Biochemist: The target is uncharacterized protein TV0719 from Thermoplasma volcanium.

Target sequence: MVSFSYKGNLIEIIEGDITDVNCEAIVNAANPSLMGGGGVDGAIHLKGGKTIDLECAELRRTKWPKGLPPGEADITSGGKLKAKYVIHTVGPIYRGQEEDAETLYSSYYRSLEIAKIHGIKCIAFPAISTGIYGYPFEEASVIALKAVTDFLSNKEGYIIKFVLYGQARYQTFVSLASDFLMAYNP

Starting minibinder: MLERLAERILRENEDNLSELYVYFLDLGSYYVYTEFDDPDLFFRFSDVDEIDSFSEARRYFEEFKRAVEEEYGDDPGPDLRAFLDAVLELLD

Predicted complex (target, then binder):
């Protein structure tokens, strides 16, 4: 685990499983249906249990009858997870277009705005869109760092965790975060 | 790009065909959502029995493709068409 201080906030980088992380909220890389998927999304619905499924269905019935749009976010309880909340967001499928970067940025930024509205100060993120949605990991990581540091620029007391699956992604993210934060706060 | 993504997903998940199917369905449903504003196809097609063969995975995915064609016509746009065709070829 590596930690960085940024304007009275803490940015932590962790290798591990996001469902095991100690944080008030974890972010789920969801699809527009909100009704589960594979990978991290599947693990969150499985470990969180029926409560998450029912709350996602309620979001679909009331707020998002047309699905959760790419770049948007909304919140459920954590059910049986360690986290008290899950923030669900839909990242882009990578097509190599400038809109992809904007959508990915919005997935991170909107998730943080939802956390703020609910008074949540500890938020853990997976590497959104870098699995089956195909976003190149290094490009996505820079976008994630930019969205988080933009959000934190006039705030304090937040703990933002980046949870990477596997040592290779972890080491790459640590290097990118070091370069990004050094350039931003030399 | 889409063909390479589908090939990678197959390579990484060939030992778990149920997970592989869920991943292909997720991507296909996302493209349906972006083209037609329909978020419901993932849920409608995700509740399947455990998948033990490529032919079984292909059969379930053909049902998804047929639903897309029935509801939105047989010309579902270039990205979705390319993806649907690539997945069925890989599962053949």
């Amino acid at each position: 685990m590596v930690s960085f201080s940024y304007k009275g906030n803490l940015i932590e980088i962790i290798e591990g499983d996001i469902t095991d992380v100690n944080c008030e909220a974890i972010v789920n890389a969801a699809n527009p249906s909100l009704m589960g998927g594979g990978g991290v999304d599947g693990a969150i619905h499985l470990k969180g249990g029926k409560t998450i499924d029912l709350e996602c269905a309620e979001l679909r019935r009331t707020k998002w009858p047309k699905g959760l749009p790419p770049g948007e976010a909304d919140i459920t309880s954590g059910g049986k997870l360690k986290a008290k909340y899950v923030i669900h967001t839909v990242g882009p499928i990578y097509r190599g277009q400038e809109e992809d970067a904007e959508t990915l940025y919005s997935s991170y930024y909107r998730s943080l705005e939802i956390a703020k509205i609910h008074g949540i100060k500890c938020i853990a993120f997976p590497a959104i869109s870098t699995g089956i949605y195909g976003y190149p990991f290094e490009e996505a990581s820079v976008i994630a760092l930019k969205a988080v540091t933009d959000f934190l620029s006039n705030k304090e007391g937040y703990i933002i965790k980046f949870v990477l699956y596997g040592q290779a992604r972890y080491q790459t993210f640590v290097s990118l975060a070091s370069d990004f934060l050094m350039a931003y706060n030399p | 790009m889409l063909e390479r993504l589908a090939e990678r997903i197959l390579r990484e998940n060939e030992d778990n065909l149920s997970e592989l199917y869920v991943y292909f369905l997720d991507l296909g449903s996302y493209y349906v959502y972006t083209e037609f504003d329909d978020p419901d196809l993932f849920f409608r097609f995700s509740d399947v029995d455990e998948i033990d063969s490529f032919s079984e995975a292909r059969r379930y995915f053909e049902e998804f493709k047929r639903a897309v064609e029935e509801e939105y016509g047989d010309d579902p746009g270039p990205d979705l068409r390319a993806f649907l065709d690539a997945v069925l070829e890989l599962l053949d």

Structural biologist: Every structure and outcome here is computed, and none is measured.

Biochemist: The first candidate is L5Q/P39A. Binder L5 rests on target I132, and loop residue P39 on target R60, K66 and G67. Would these swaps improve our hit?

Structural biologist: Yes, a slight predicted improvement, making this the parent. Q5 only grazes the target, while A39 meets target P32 and forms a backbone-to-backbone hydrogen bond with target K66. Alanine offers the amide hydrogen proline lacks, which may help.

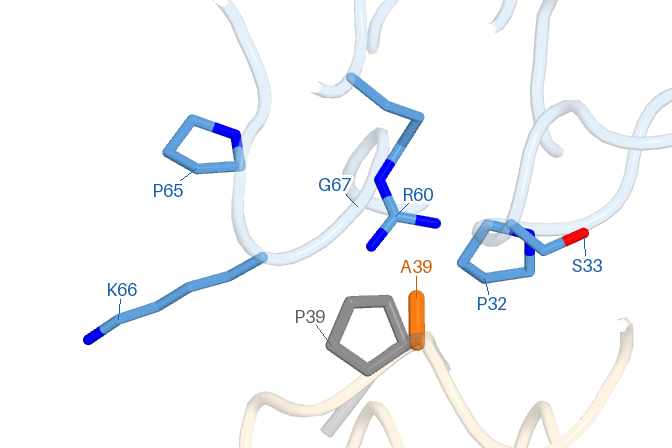
P39A near target P32, R60 and K66, with the old side chain gray, the new orange and target residues blue. Throughout, dashed lines are the polar contacts of just the one model drawn; the text counts only contacts that most of the models share.

Biochemist: Binder V22, in helix 2, touches target G37, and D79, in helix 5, brushes target R95. Does V22I/D79E cost us anything?

Structural biologist: No, predicted binding holds, and the parent stays. Both swaps are conservative and leave those contacts as they were.

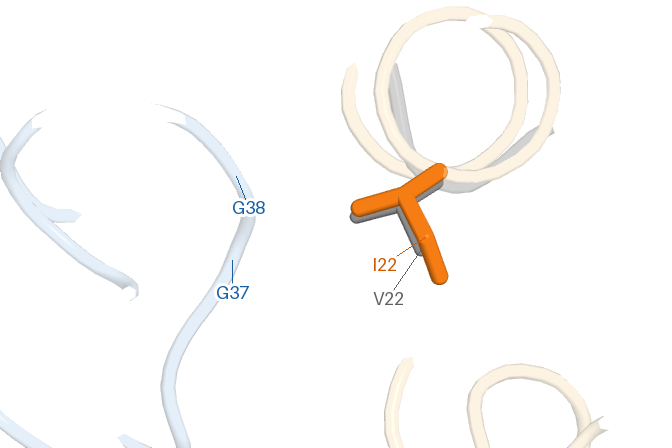
V22I beside target G37 and G38.

Biochemist: Binder Y33, in helix 2, covers target P32, K66, G67, P69 and P70, while loop residue D38 grazes target K66. What would you anticipate from Y33E/D38Y?

Structural biologist: A large predicted decline. The binder cannot be placed reliably, so contacts cannot tell us which swap is responsible.

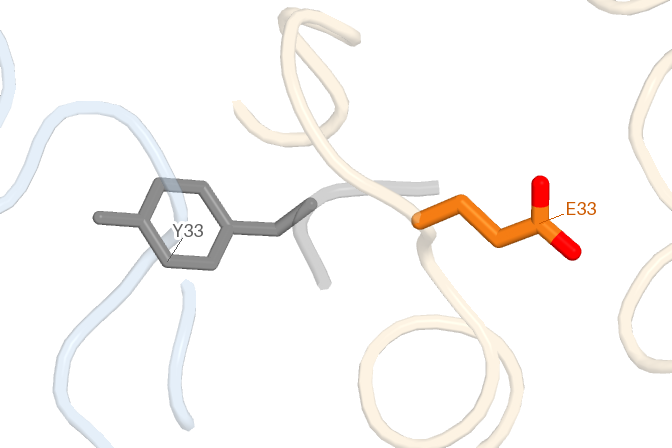
Y33E, with the old binder laid onto the new pose.

Biochemist: Binder Y23 touches target G38 and I132 and hydrogen-bonds to the target's G39 backbone. Binder D40 salt-bridges target R60. Which binds more tightly, Y23H/D40Q or the parent?

Structural biologist: The parent, by a wide predicted margin. H23 keeps the packing without the hydrogen bond, and Q40 holds target R60 through a hydrogen bond alone. Losing the charge pair may matter, though neither swap is isolated.

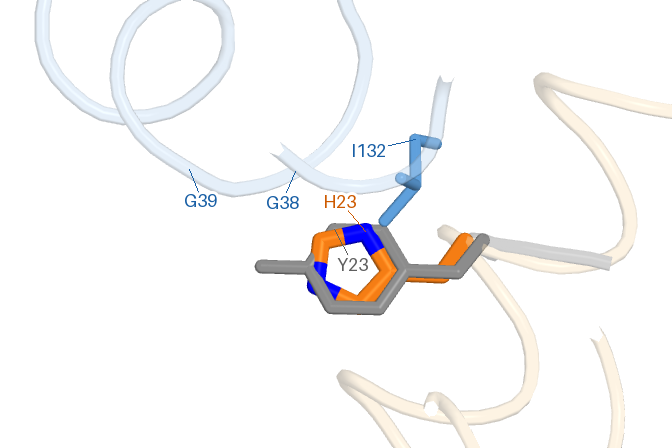
Y23H beside target G38, G39 and I132.

Biochemist: Binder Y31 leans on target I93, and Y33 on the target's proline patch. Does Y31V/Y33E push affinity up or down?

Structural biologist: Neither, in the predictions. Both new side chains scarcely reach the target, though binder T34 now meets target P70, perhaps compensating. Y33E therefore need not be damaging.

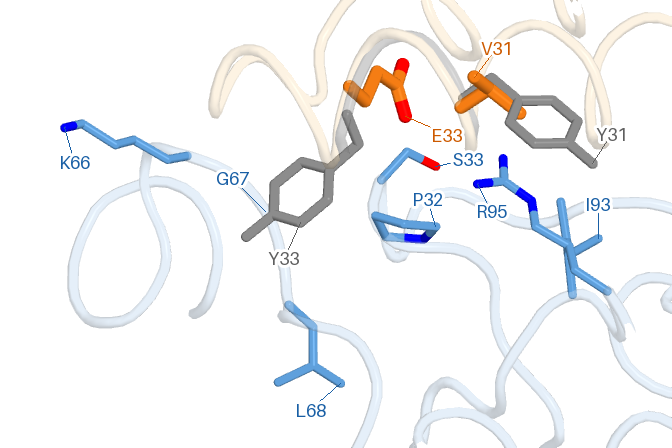
Y33E and Y31V near target P32, S33, I93 and R95.

Biochemist: Would Y23M/Y33V improve our hit? It replaces the tyrosines lying against target I132 and the proline patch.

Structural biologist: No, a predicted setback. M23 retains only target I132, and V33 only target P32. The salt bridge from binder D37 to target K66 also goes. Trimming both sites together may sacrifice too much contact.

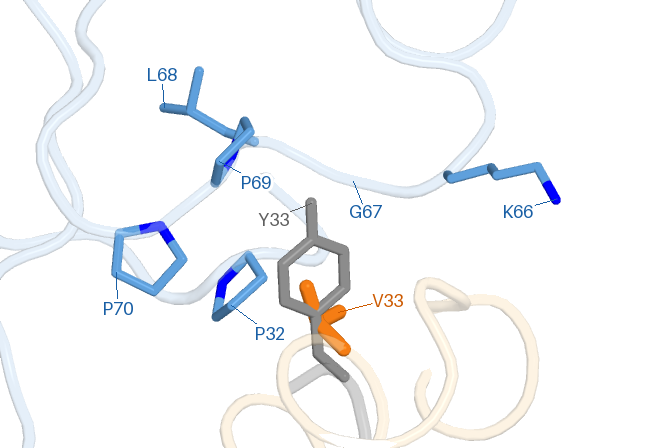
Y33V near target P32, K66, P69 and P70.

Biochemist: Does Y31V/Y33W, changing the contacts with target I93 and the proline patch again, cost us anything?

Structural biologist: Yes, predicted binding drops. V31 hardly reaches the target, but W33 still covers the prolines. Binder M1 loses its packing, and D26 its hydrogen bond to target N31. Since V31 is tolerated alongside E33, the bulky indole may be shifting the binder.

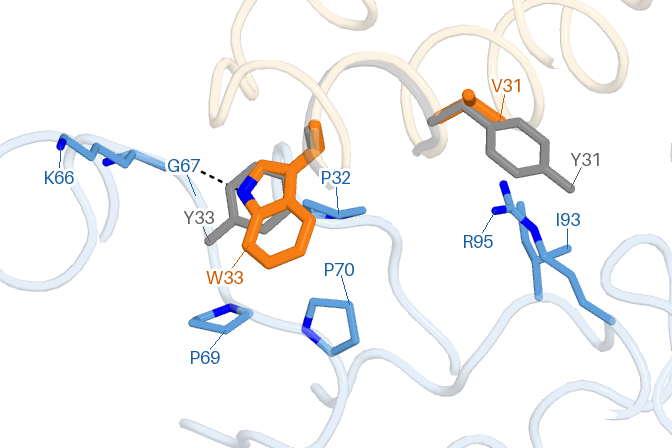
Y33W and Y31V near target P32, P69, P70 and I93.

Biochemist: Binder F43, in helix 3, sits on target M35, and D79 skims target R95. What would you anticipate from F43V/D79E?

Structural biologist: A predicted improvement, and a new parent. V43 still touches target M35, and E79 salt-bridges target R95. Glutamate's reach may help, but it made no such bridge alongside V22I, so context seems to matter.

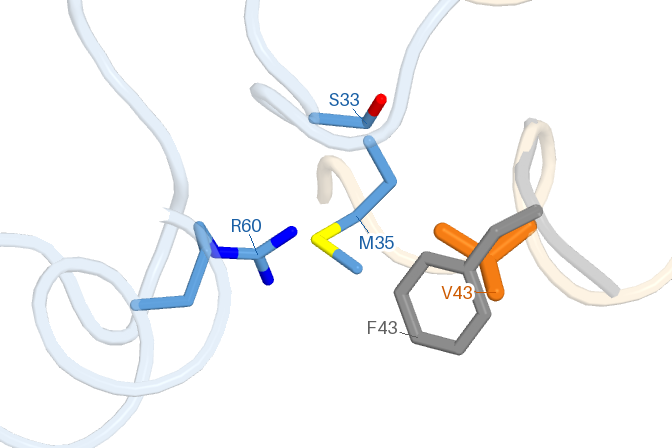
F43V near target S33, M35 and R60.

Biochemist: Binder Y23 contacts target G38, G39 and I132, and Y31 contacts target I93. Which binds more tightly, Y23N/Y31V or the parent?

Structural biologist: The candidate is predicted to, slightly, and becomes the parent. N23 keeps only target I132, V31 makes little contact, and binder E19 settles against target G38. The contacts don't clearly explain the gain, but Y23's hydrogen bond appears dispensable.

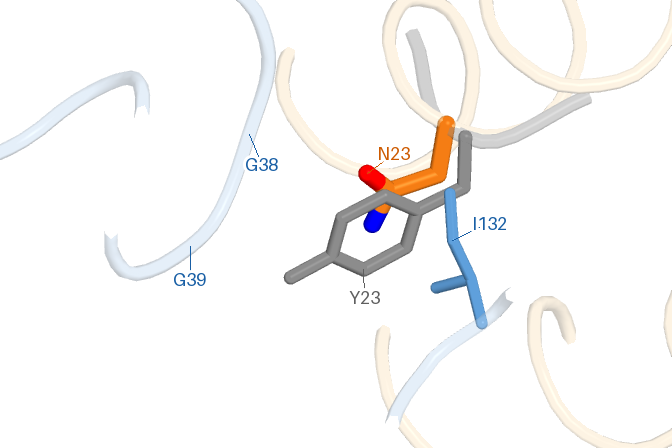
Y23N beside target G38, G39 and I132.

Biochemist: In helix 2, binder V22 touches target G37, while T34 has no lasting partner. Does V22I/T34E push affinity up or down?

Structural biologist: Up, the predictions say, and both swaps carry forward. I22 stays on target G37, and E34 salt-bridges target R95. That charge pair is the likelier cause, since the earlier candidate containing V22I was level.

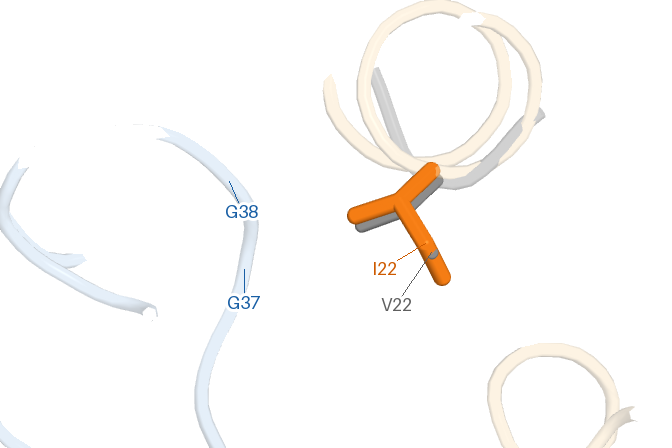
V22I next to target G37 and G38.

Biochemist: Binder D26 hydrogen-bonds to target N31 and Y133, and L27 nestles against target I93 and Y133. Would D26M/L27S improve our hit?

Structural biologist: No, a large predicted setback. M26 touches target N31 and I132 but makes neither hydrogen bond, and little S27 barely reaches the surface. Both the polar and the hydrophobic losses plausibly contribute.

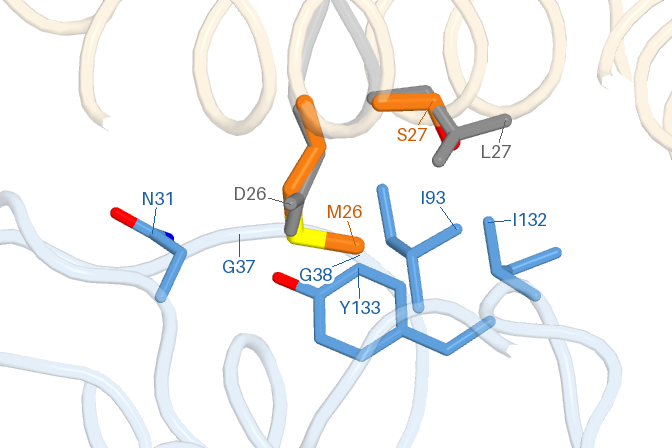
D26M and L27S near target N31, I93, I132 and Y133.

Biochemist: Does D26E/A39P cost us anything? Binder D26 makes those two hydrogen bonds, and A39 bonds to the target's K66 backbone.

Structural biologist: No, modelled binding holds, and the parent stays. E26 keeps both bonds and adds one to the target's G38 backbone, so the carboxylate seems to be what counts. P39 trades the backbone bond for contact with target R60, K66 and G67.

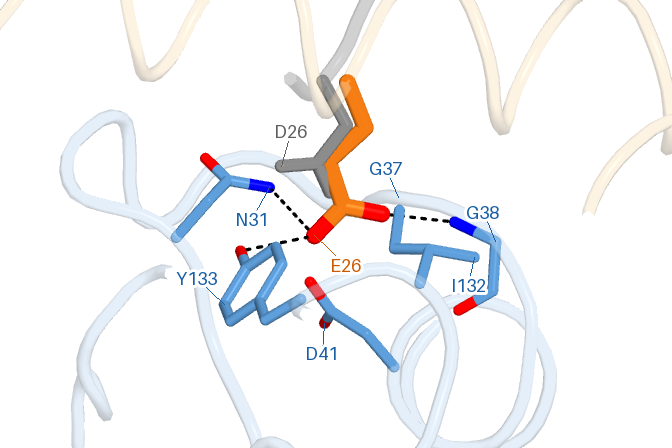
D26E near target N31, G38, D41 and Y133.

Biochemist: Binder Y30 lies among target P32, P70, V90, P92, I93 and Y133, bonding to the target's G91 backbone. Binder A39 meets target P32 and K66. What would you anticipate from Y30I/A39L?

Structural biologist: A slight predicted decline. I30 loses target V90, P92 and the hydrogen bond. L39 adds target S33 and a bond from its own backbone to target R60, possibly cushioning the loss.

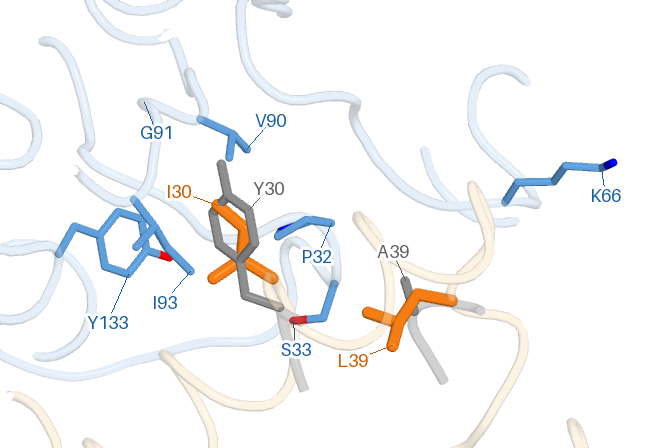
Y30I and A39L near target P32, K66, V90 and G91.

Biochemist: Binder loop residue D37 salt-bridges target K66, and R81, in helix 5, has no consistent contact. Which binds more tightly, D37G/R81S or the parent?

Structural biologist: Neither; they are predicted to be equivalent. G37 only skims target K66 and S81 stays uninvolved, suggesting this bridge contributes little.

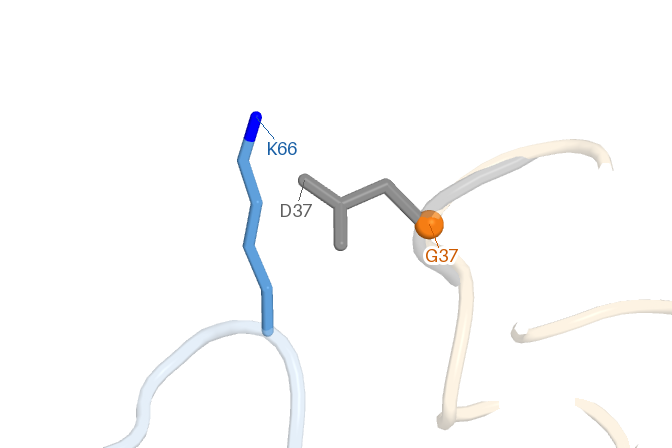
D37G beside target K66.

Biochemist: Which design comes out best overall?

Structural biologist: The one carrying L5Q/V22I/Y23N/Y31V/T34E/P39A/F43V/D79E, predicted to bind far better than the start: MLERQAERILRENEDNLSELYINFLDLGSYVVYEEFDDADLFVRFSDVDEIDSFSEARRYFEEFKRAVEEEYGDDPGPELRAFLDAVLELLD

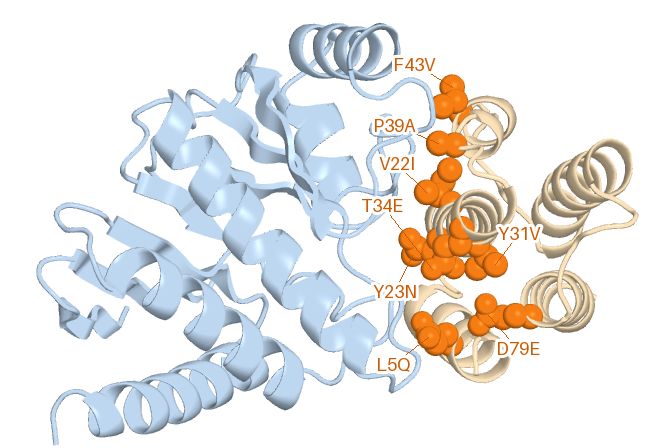
The final complex, with the target pale blue, the binder pale orange and the changed side chains as orange spheres.

Biochemist: What does this target want from a binder?

Structural biologist: The predictions favor an interface built on helix 2: a carboxylate at 26 for target N31 and Y133, leucine at 27 against target I93, and tyrosine at 30 reaching the target's G91 backbone. Around that core, they favor glutamates at 34 and 79 for target R95, aspartate at 40 for target R60, and aliphatic side chains at 22 and 43 for target G37 and M35.

Binder positions 23 and 31 need not be aromatic, though asparagine is the only replacement at 23 in an improved candidate. At 33, tyrosine suits the target's prolines, glutamate can be tolerated, and tryptophan looks unfavorable. Above all, the predictions argue against D26M/L27S, Y23H/D40Q and Y33E/D38Y. Because the swaps come in pairs, each single-position preference remains an inference.